# Fitting an antibody to the loops of a FeoA protein

Let us begin with a phenylalanine. It sat in a glycine-rich loop of our target, a FeoA family protein from Methanoculleus, in a site that also included strand valines and a pair of helical arginines.

The target sequence was: MQLTDLFPNERARVVAIEGGQCLCQHLALRGLAGGCTLTALSGRFGPVVVRISDETLVLGRGMARKIQVRKV

The starting binder, an antibody Fv, was: VH: QVQLVQSGAEVKKPGASVKVSCKASGYTDTNVFMHWVRQAPGQGLEWMGWISAKYGLINYAQKVQGRVTMTADTSTSTAYMDLRSLRSDDTAVYYCARSNYYTPSMVWGQGTTVTVSS VL: DIVMTQTPLSLSVTPGQPASISCKSSQSLTDSDGNADVYWYLQKPGQPPQLLIYELSNRASGVPDRFSGSGSGTDFTLKISRVEAEDVGIYYCMQFLDVSLTFGQGTKVEIK

Predicted structure:
């Protein structure tokens, strides 16, 4: 499922990131990489907000749709 | 049923600052972005930025970066936009607009006219 | 920031005739699944903007079916199949692909 499909307070693990190596490295520097667990803080519209460890990350919806997750 | 009520019109001189307030009343969602958008007389809409008070997140448009500060007071449900070093081309109607996680529409304030003149 | 360029900037239409407004983005706004973060707003005289179309082609609640949105890549179109007197105002395209919004310049629609 896409990261954009999560409801607020759902937890998920990042399975894949659809994009070039540059995008994957950029997200990894912000704490978002394959295998990481995140909590969705945002809903279905507007920018996507997630919590990874103790950090909050905001993503545009276009980028968030490229992130595949699995609920945990 | 959210309503946004903005502070009244302002007349300022070049070099001054202005602080516009935007109070939300009715139901408020904790997972929202408050946007600020301005419109100069006879011109189009110009997005200035958004703030998410709950998550401490702010994003400014490049054109106003360095001159604008957006803040919010969650206890009073009020957002603020402070624009410094005013110039005559900052004369505009300033809107706050609140995004909602449950609907694609934003709720808009009534607008605040800021006039910058010598 | 992503630049949104509207054409035309002004449009004078005979009542009952179609109107078409184009919007071009400085980068692709569509993903591999055909989704796009393109929005269309109408600002009637003396009012704040109202949402017409969200996410490329979805009509907002209460918007008549004479309004339709389409496009892909960098090229997007709002169509009004039959312009009515109540449709007068300024139309804006807007993108929200990333964390920053940008509006097009606006297209003023008037009745001849």
């Amino acid at each position: 499922m896409q990261l954009t499909d999560l409801f607020p307070n759902e937890r998920a693990r990042v399975v894949a990131i659809e994009g070039g190596q540059c995008l994957c490295q950029h997200l990894a520097l912000r704490g978002l990489a394959g295998g990481c667990t995140l909590t969705a803080l945002s809903g279905r519209f507007g920018p996507v907000v997630v919590r990874i460890s103790d950090e909050t990350l905001v993503l545009g919806r276009g980028m968030a749709r490229k992130i595949q997750v699995r609920k945990v | 049923q959210v309503q946004l009520v903005q502070s009244g019109a302002e007349v300022k001189k070049p070099g001054a600052s202005v602080k516009v307030s935007c109070k939300a009343s009715g139901y408020t969602d904790t997972n929202v972005f408050m946007h600020w958008v301005r419109q100069a007389p006879g011109q189009g809409l110009e997005w200035m930025g958004w703030i998410s008070a709950k998550y401490g997140l702010i994003n400014y448009a490049q054109k106003v970066q360095g001159r604008v500060t957006m803040t919010a007071d969650t206890s009073t449900s009020t957002a603020y936009m402070d624009l410094r070093s005013l110039r005559s081309d900052d004369t505009a109607v300033y809107y706050c607009a609140r995004s909602n996680y449950y609907t694609p529409s934003m709720v808009w304030g009534q607008g605040t006219t800021v006039t910058v003149s010598s | 920031d992503i630049v949104m360029t509207q054409t035309p900037l002004s449009l004078s239409v005979t009542p009952g005739q179609p109107a078409s407004i184009s919007c071009k983005s400085s980068q692709s706004l569509t993903d591999s699944d055909g989704n796009a973060d393109v929005y269309w707003y109408l600002q009637k005289p003396g009012q704040p903007p109202q949402l017409l179309i969200y996410e490329l082609s979805n009509r907002a609640s209460g918007v008549p079916d004479r309004f339709s949105g389409s496009g892909s890549g960098t090229d997007f179109t709002l169509k009004i199949s039959r312009v009515e007197a109540e449709d007068v105002g300024i139309y804006y395209c807007m993108q929200f692909l990333d964390v920053s919004l940008t509006f097009g310049q606006g297209t003023k629609v008037e009745i001849k």

Numbering ran sequentially along each chain and did not follow an antibody scheme. Every structure and outcome came from computation, with nothing measured at the bench. Each round was compared with the parent sequence, meaning the best design up to that point.

## The two CDR3 loops and their surroundings

Round 1 made heavy-chain Y101R + light-chain D98P, and the result was a predicted loss. Heavy-chain Tyr101 had rested on target Ser42 and Gly43, with a backbone hydrogen bond to Arg44, while light-chain Asp98 had grazed target Gly60. The variant could not be placed reliably, so its contacts offered no explanation.

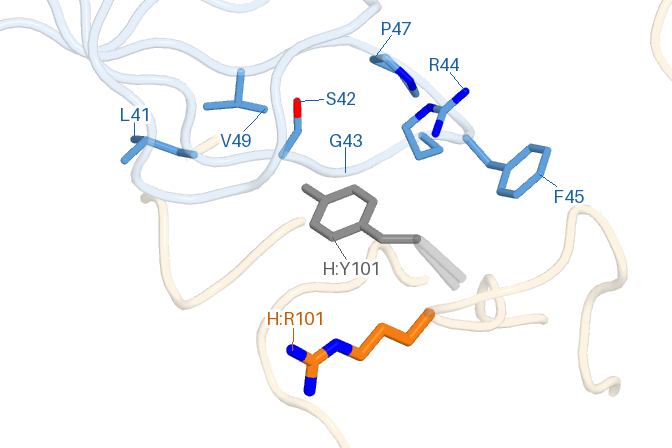
Heavy-chain Y101R is overlaid on the earlier pose near target Ser42, Gly43 and Arg44, with the old side chain gray, the new one orange and target residues blue. Only one of the repeated predictions is pictured each time, with dashes for its possible hydrogen bonds; the text counts only contacts that most of the models share.

In round 2, heavy-chain F33W + Y55V + Y101N left computed binding about level. The tryptophan reached target Val49 as well as Pro47, and the asparagine kept the backbone bond to Arg44. The valine, however, gave up the tyrosine's hydrogen bond to target Leu41, so gains and losses may have cancelled.

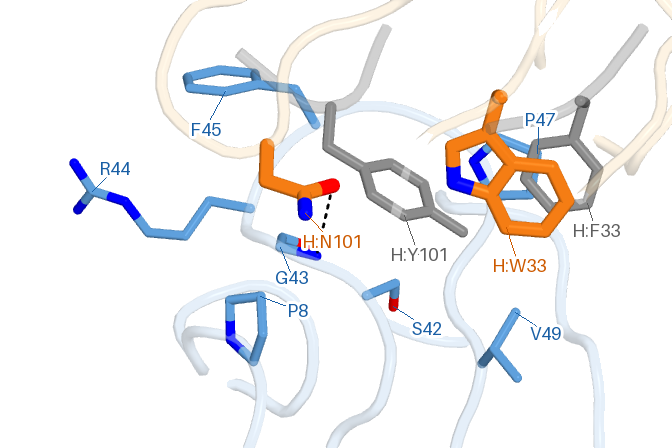
Heavy-chain Y101N + F33W appear with target Pro8, Gly43, Arg44, Pro47 and Val49.

Round 3, heavy-chain Y101N + light-chain F96A, brought a large predicted gain and became the parent sequence. Heavy-chain Asn101 now made backbone hydrogen bonds with both Arg44 and Phe45 of the target. The alanine surrendered the old ring's packing on target Gly46 and Pro47, and light-chain Tyr54 met target Phe45. Removing bulk perhaps let the target loop settle in, though neither mutation could be credited alone.

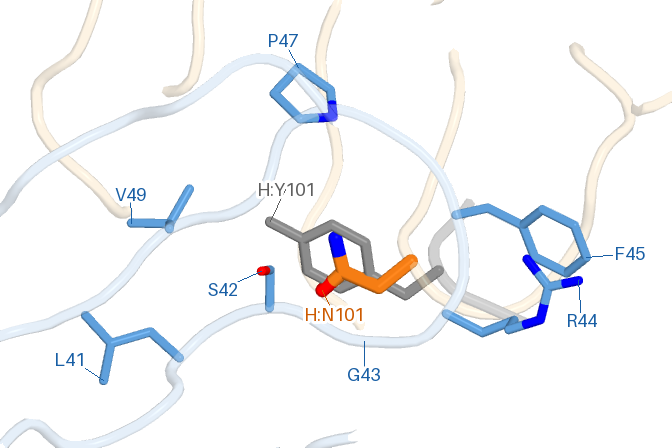
Heavy-chain Y101N is shown beside target Ser42, Gly43, Arg44 and Phe45.

With heavy-chain N101Y + P104W + light-chain V99L in round 4, computed binding went down sharply. The restored tyrosine found no stable contact, the tryptophan lay on target Gly46 and Pro47 where proline had met Phe45, and the leucine spread over target Val58 to Gly60. The pose shifted and light-chain Glu55 lost a salt bridge to target Arg44, suggesting that the added bulk displaced the antibody.

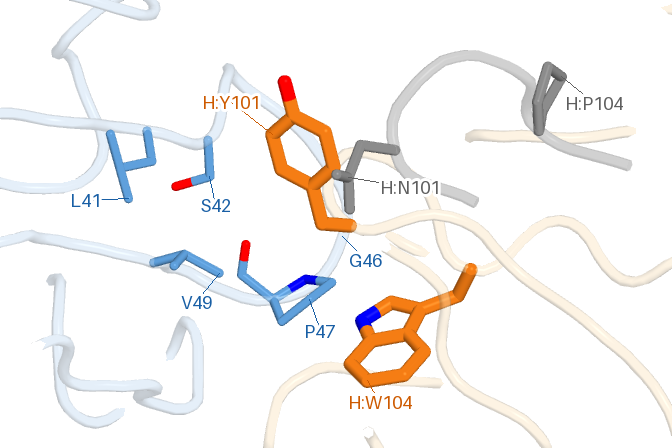
Heavy-chain N101Y + P104W are seen near target Ser42, Gly46 and Pro47, with the old binder overlaid on the new pose.

Round 5 combined heavy-chain T103M + light-chain D37H + D98Q and was predicted to impair binding. Light-chain Asp37 had formed a salt bridge with target Arg65, whereas histidine simply leaned on Arg61. The other two positions stayed marginal, making the lost charge pair the likeliest cause.

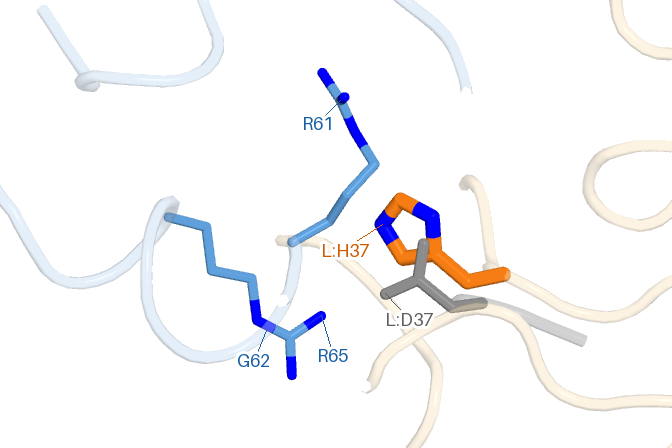
Light-chain D37H is drawn with target Arg61, Gly62 and Arg65.

Heavy-chain N100D + light-chain D31G + D98S, in round 6, was expected to make little difference. All three positions had at most glancing contacts before and after. Elsewhere, contacts were traded, with heavy-chain Met106 replacing Pro104 against target Phe45.

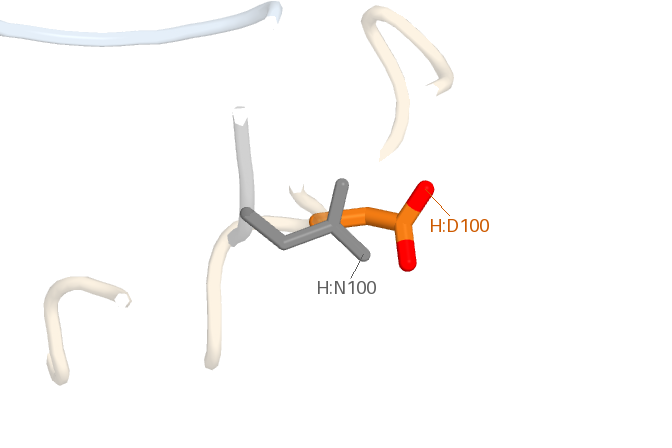
Heavy-chain N100D is shown with the old binder overlaid on the new pose and no target residue near enough to draw.

Round 7 tried heavy-chain P104H alone, and computed binding held steady. The histidine lay against target Arg44 instead of Phae45, while heavy-chain Met106 and light-chain Tyr39 picked up that ring, which may have compensated. The parent sequence remained that of round 3.

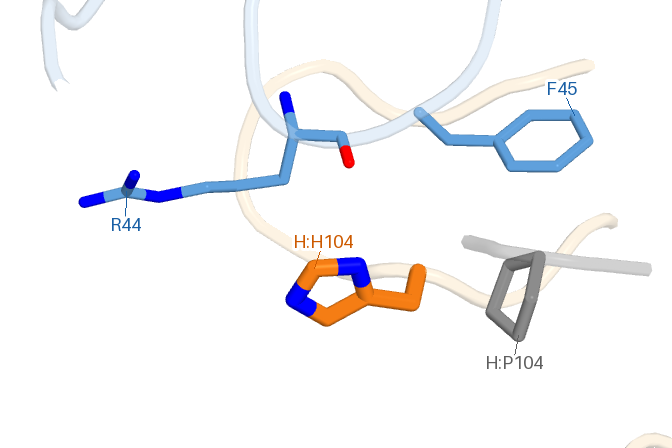
Heavy-chain P104H appears beside target Arg44 and Phe45.

## The target's strands and neighbouring loops

In round 8, heavy-chain S52F was predicted to improve binding greatly, and it was carried forward. The serine in CDR-H2 had made no lasting contact, but phenylalanine reached target Ser42 and Val49. Covering that partly hydrophobic surface with a ring apparently outweighed the loss of heavy-chain Tyr55's hydrogen bond to target Leu41.

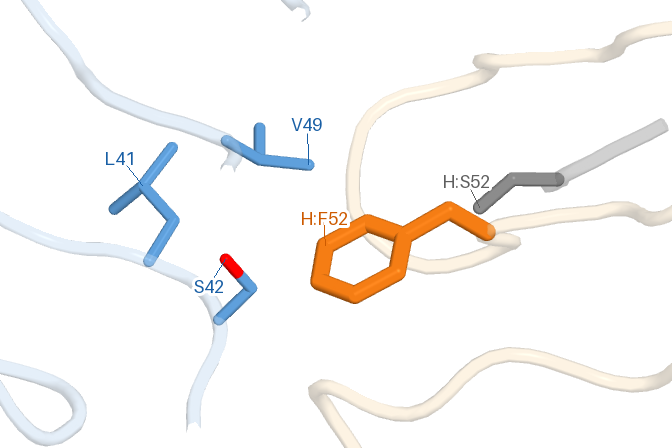
Heavy-chain S52F is shown with target Leu41, Ser42 and Val49.

Round 9, heavy-chain L57V + light-chain V99I, was predicted to be neutral. The shorter heavy-chain residue lost its packing on target Val49 and Val58, and the isoleucine kept target Leu59 but left Pro47. A new hydrogen bond from heavy-chain Asn31 to the backbone of target Leu41 may have offset this.

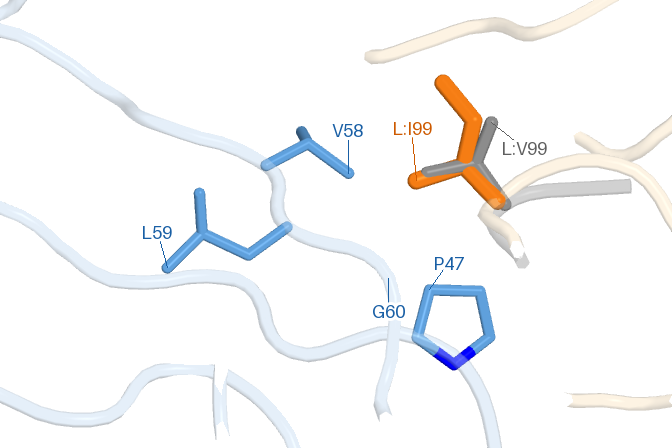
Light-chain V99I is drawn among target Pro47, Val58, Leu59 and Gly60.

Computed binding went down in round 10, with heavy-chain N101Y + light-chain A96I + V99W. The tyrosine still touched target Pro8 but lacked the asparagine's hydrogen bonds to Gly43 and Arg44. Light-chain position 96 moved from target Phe45 to Gly46, and position 99 from Pro47 and Leu59 to Val58. As in round 4, larger side chains seemed to disturb the fit around the loop.

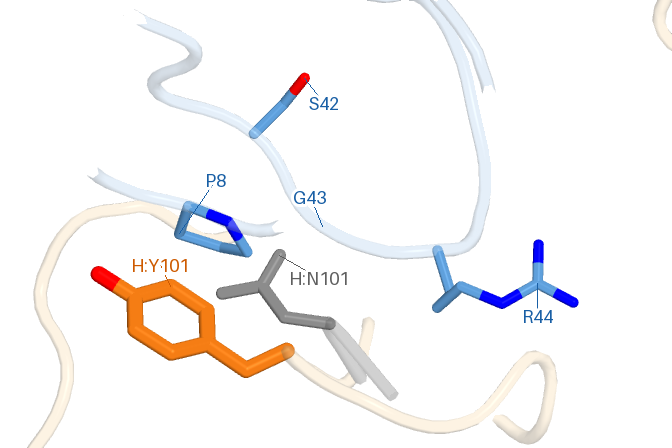
Heavy-chain N101Y appears with target Pro8, Ser42, Gly43 and Arg44.

Round 11's single mutation, heavy-chain Y102R, was expected to hurt. Both side chains lay against target Phe7, but with arginine present, the adjacent heavy-chain Asn101 lost its packing and hydrogen bond to target Gly43. The cost may have been indirect, or an aromatic partner may simply have suited Phe7 better.

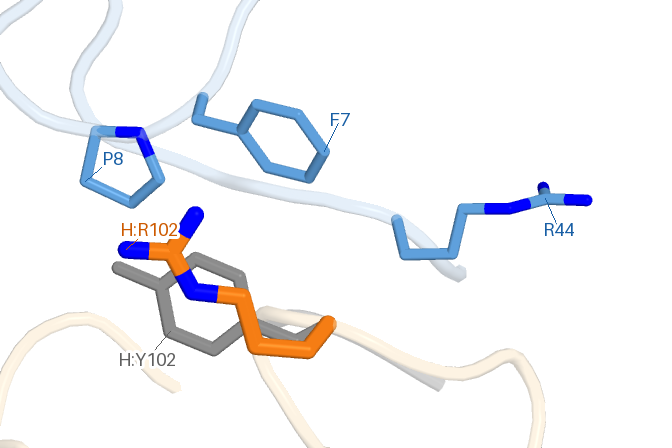
Heavy-chain Y102R is seen near target Phe7, Pro8 and Arg44.

Heavy-chain F33E gave a predicted loss in round 12. The phenylalanine had covered target Ser42, Pro47 and Val49, while glutamate only brushed Phe45 to Pro47. A carboxylate is costly to pull out of water, and this largely nonpolar patch probably offered little in return.

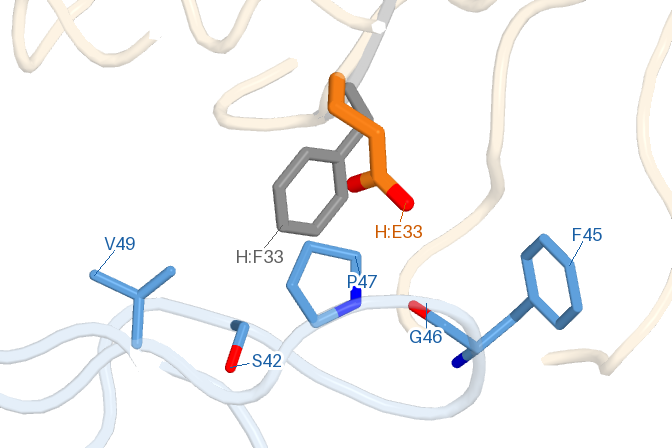
Heavy-chain F33E is shown with target Ser42, Phe45, Pro47 and Val49.

## The light chain and the target's helix

For round 13, heavy-chain F33I + light-chain D33E + D37E, computed binding went up, giving a new parent sequence. Light-chain Asp37 had bridged only to target Arg65, whereas the longer glutamate paired with both Arg61 and Arg65. Heavy-chain Ile33 retained just target Pro47, and light-chain Glu33 stayed peripheral, although its neighbours Asp31 and Ser32 gained hydrogen bonds to target Gln2 and Glu18. The extra reach at position 37 was a plausible cause, but it was never tested alone.

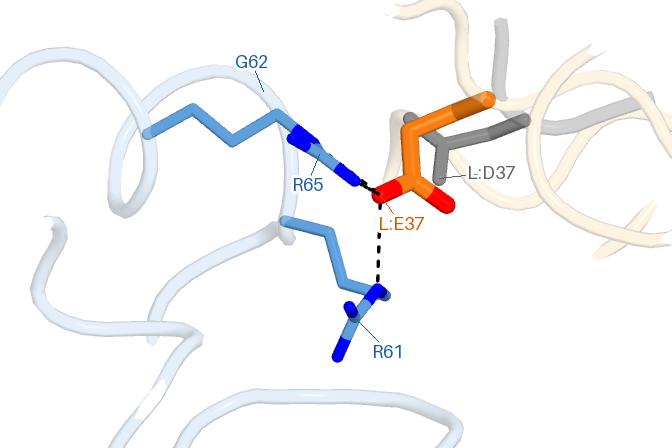
Light-chain D37E is drawn beside target Arg61, Gly62 and Arg65.

Light-chain L97I, in round 14, produced no appreciable predicted change. Either residue made backbone hydrogen bonds with target Arg61 and Gly62, so the branching of the side chain presumably mattered little.

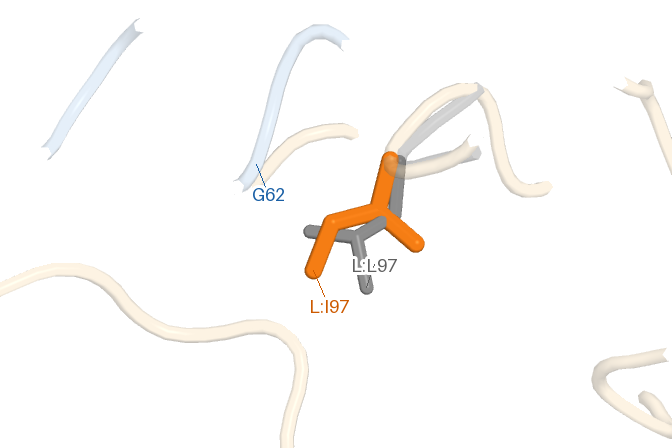
Light-chain L97I appears next to target Gly62.

Round 15 made light-chain N35K + L97Y, and computed binding again stayed about the same. Tyrosine preserved those backbone bonds. Lysine put a positive charge near target Arg65, which the asparagine had only skimmed, and light-chain Glu55 lost its salt bridge to target Arg61. The contacts did not explain why this carried no evident cost.

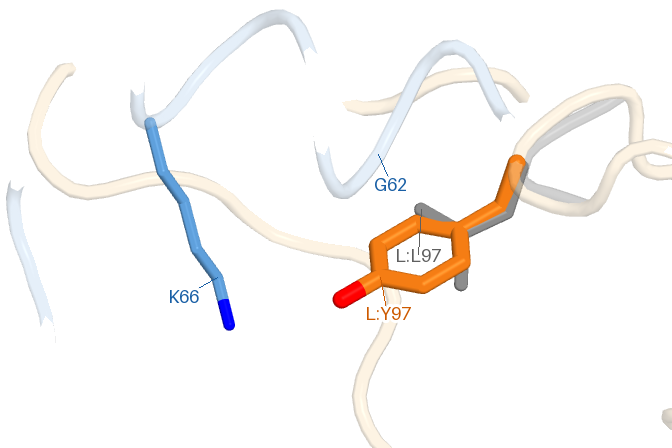
Light-chain L97Y is shown with target Gly62 and Lys66.

## Around the target's Phe45 loop

In round 16, heavy-chain F52I caused a large predicted loss. The ring had spanned target Leu41, Ser42 and Val49, whereas isoleucine scarcely reached Val49. Notice that both residues were hydrophobic, which suggested that this position needed the ring's size and flat shape too.

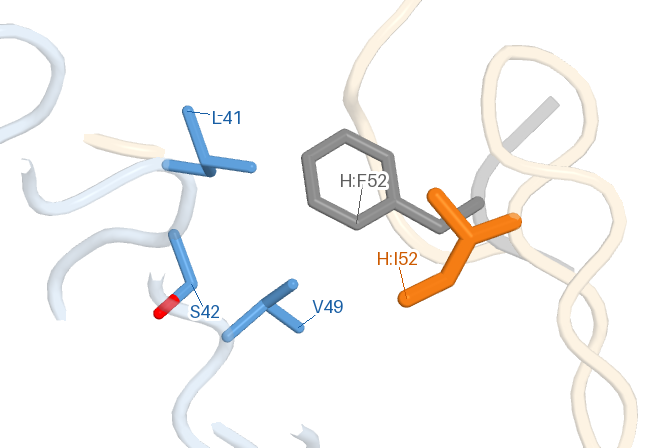
Heavy-chain F52I is seen with target Leu41, Ser42 and Val49.

Heavy-chain N100G + N101E was predicted to impair binding in round 17. Position 100 remained at the fringe, and the glutamate kept target Pro8 and the backbone bond to Arg44 but lost Gly43. Heavy-chain Asn31 also lost its bond to target Leu41. Glutamate may have fitted less snugly, or glycine may have loosened CDR-H3.

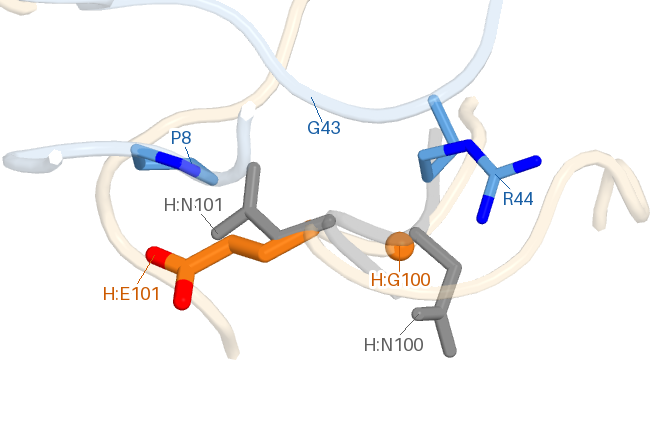
Heavy-chain N101E + N100G are drawn near target Pro8, Gly43 and Arg44.

Round 18, heavy-chain F52V + light-chain A96Y + L101Y, was expected to hurt severely. Valine lost the ring's contacts with target Leu41, Ser42 and Val49. Both light-chain positions let go of target Phe45, with Tyr96 turning to target Pro47 and Gly60 to Gly62, and Tyr101 hardly engaging. The pose shifted as well. Given round 16, the missing heavy-chain ring could have explained much of this, with crowding around Phe45 possibly adding to it.

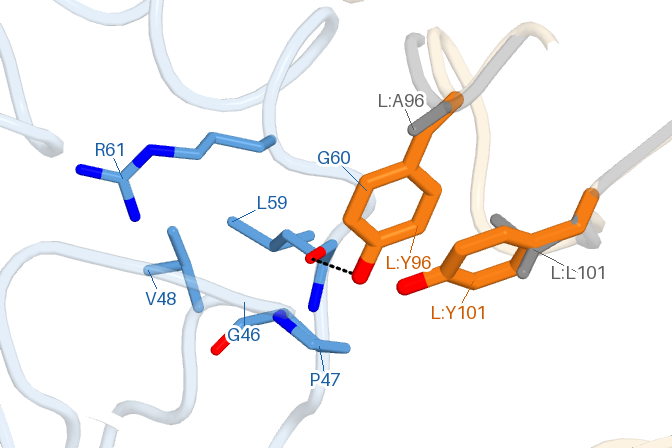
Light-chain A96Y + L101Y appear near target Gly46, Pro47, Gly60 and Arg61, with the old binder overlaid on the new pose.

## The whole interface

The best design came from round 13 and showed a large predicted gain over the start, with a confidently modelled interface. It carried heavy-chain F33I + S52F + Y101N and light-chain D33E + D37E + F96A.

Its sequence was: VH: QVQLVQSGAEVKKPGASVKVSCKASGYTDTNVIMHWVRQAPGQGLEWMGWIFAKYGLINYAQKVQGRVTMTADTSTSTAYMDLRSLRSDDTAVYYCARSNNYTPSMVWGQGTTVTVSS VL: DIVMTQTPLSLSVTPGQPASISCKSSQSLTDSEGNAEVYWYLQKPGQPPQLLIYELSNRASGVPDRFSGSGSGTDFTLKISRVEAEDVGIYYCMQALDVSLTFGQGTKVEIK

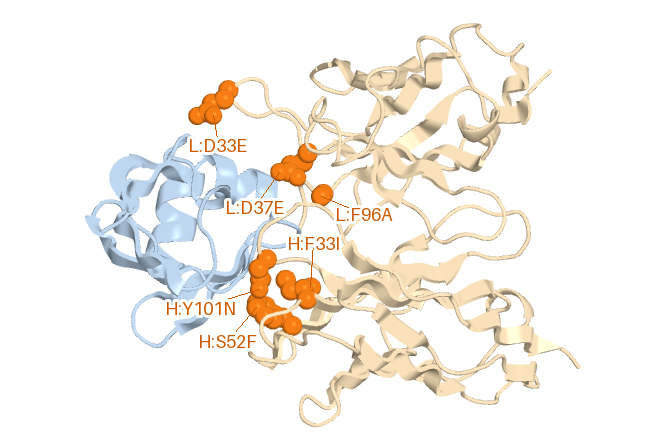
The final complex is shown with the target pale blue, the binder pale orange and the side chains that differ from the start as orange spheres.

So what did this target want? Most clearly, the predictions favored phenylalanine at heavy-chain 52, lying across target Leu41, Ser42 and Val49. They also favored a hydrophobic residue at heavy-chain 33 against target Pro47, and tyrosine over arginine at heavy-chain 102 against target Phe7.

On the evidence of combined mutations, they favored a compact asparagine at heavy-chain 101 along the target loop's backbone, and a small alanine at light-chain 96. That alanine surrounded target Phe45 together with light-chain Tyr39, Met94 and Leu101 and heavy-chain Met106. Opposite target Arg61 and Arg65, they favored acidic partners, with light-chain Glu37 joined by Asp31 and Glu55. Light-chain 97 bonded through its backbone and accepted leucine, isoleucine or tyrosine.

The changes to avoid, by these predictions, were shrinking heavy-chain 52, putting an acid at heavy-chain 33 and, less certainly, removing the acid at light-chain 37 or crowding the target's Phe45 loop with bulky residues at heavy-chain 101 and light-chain 96.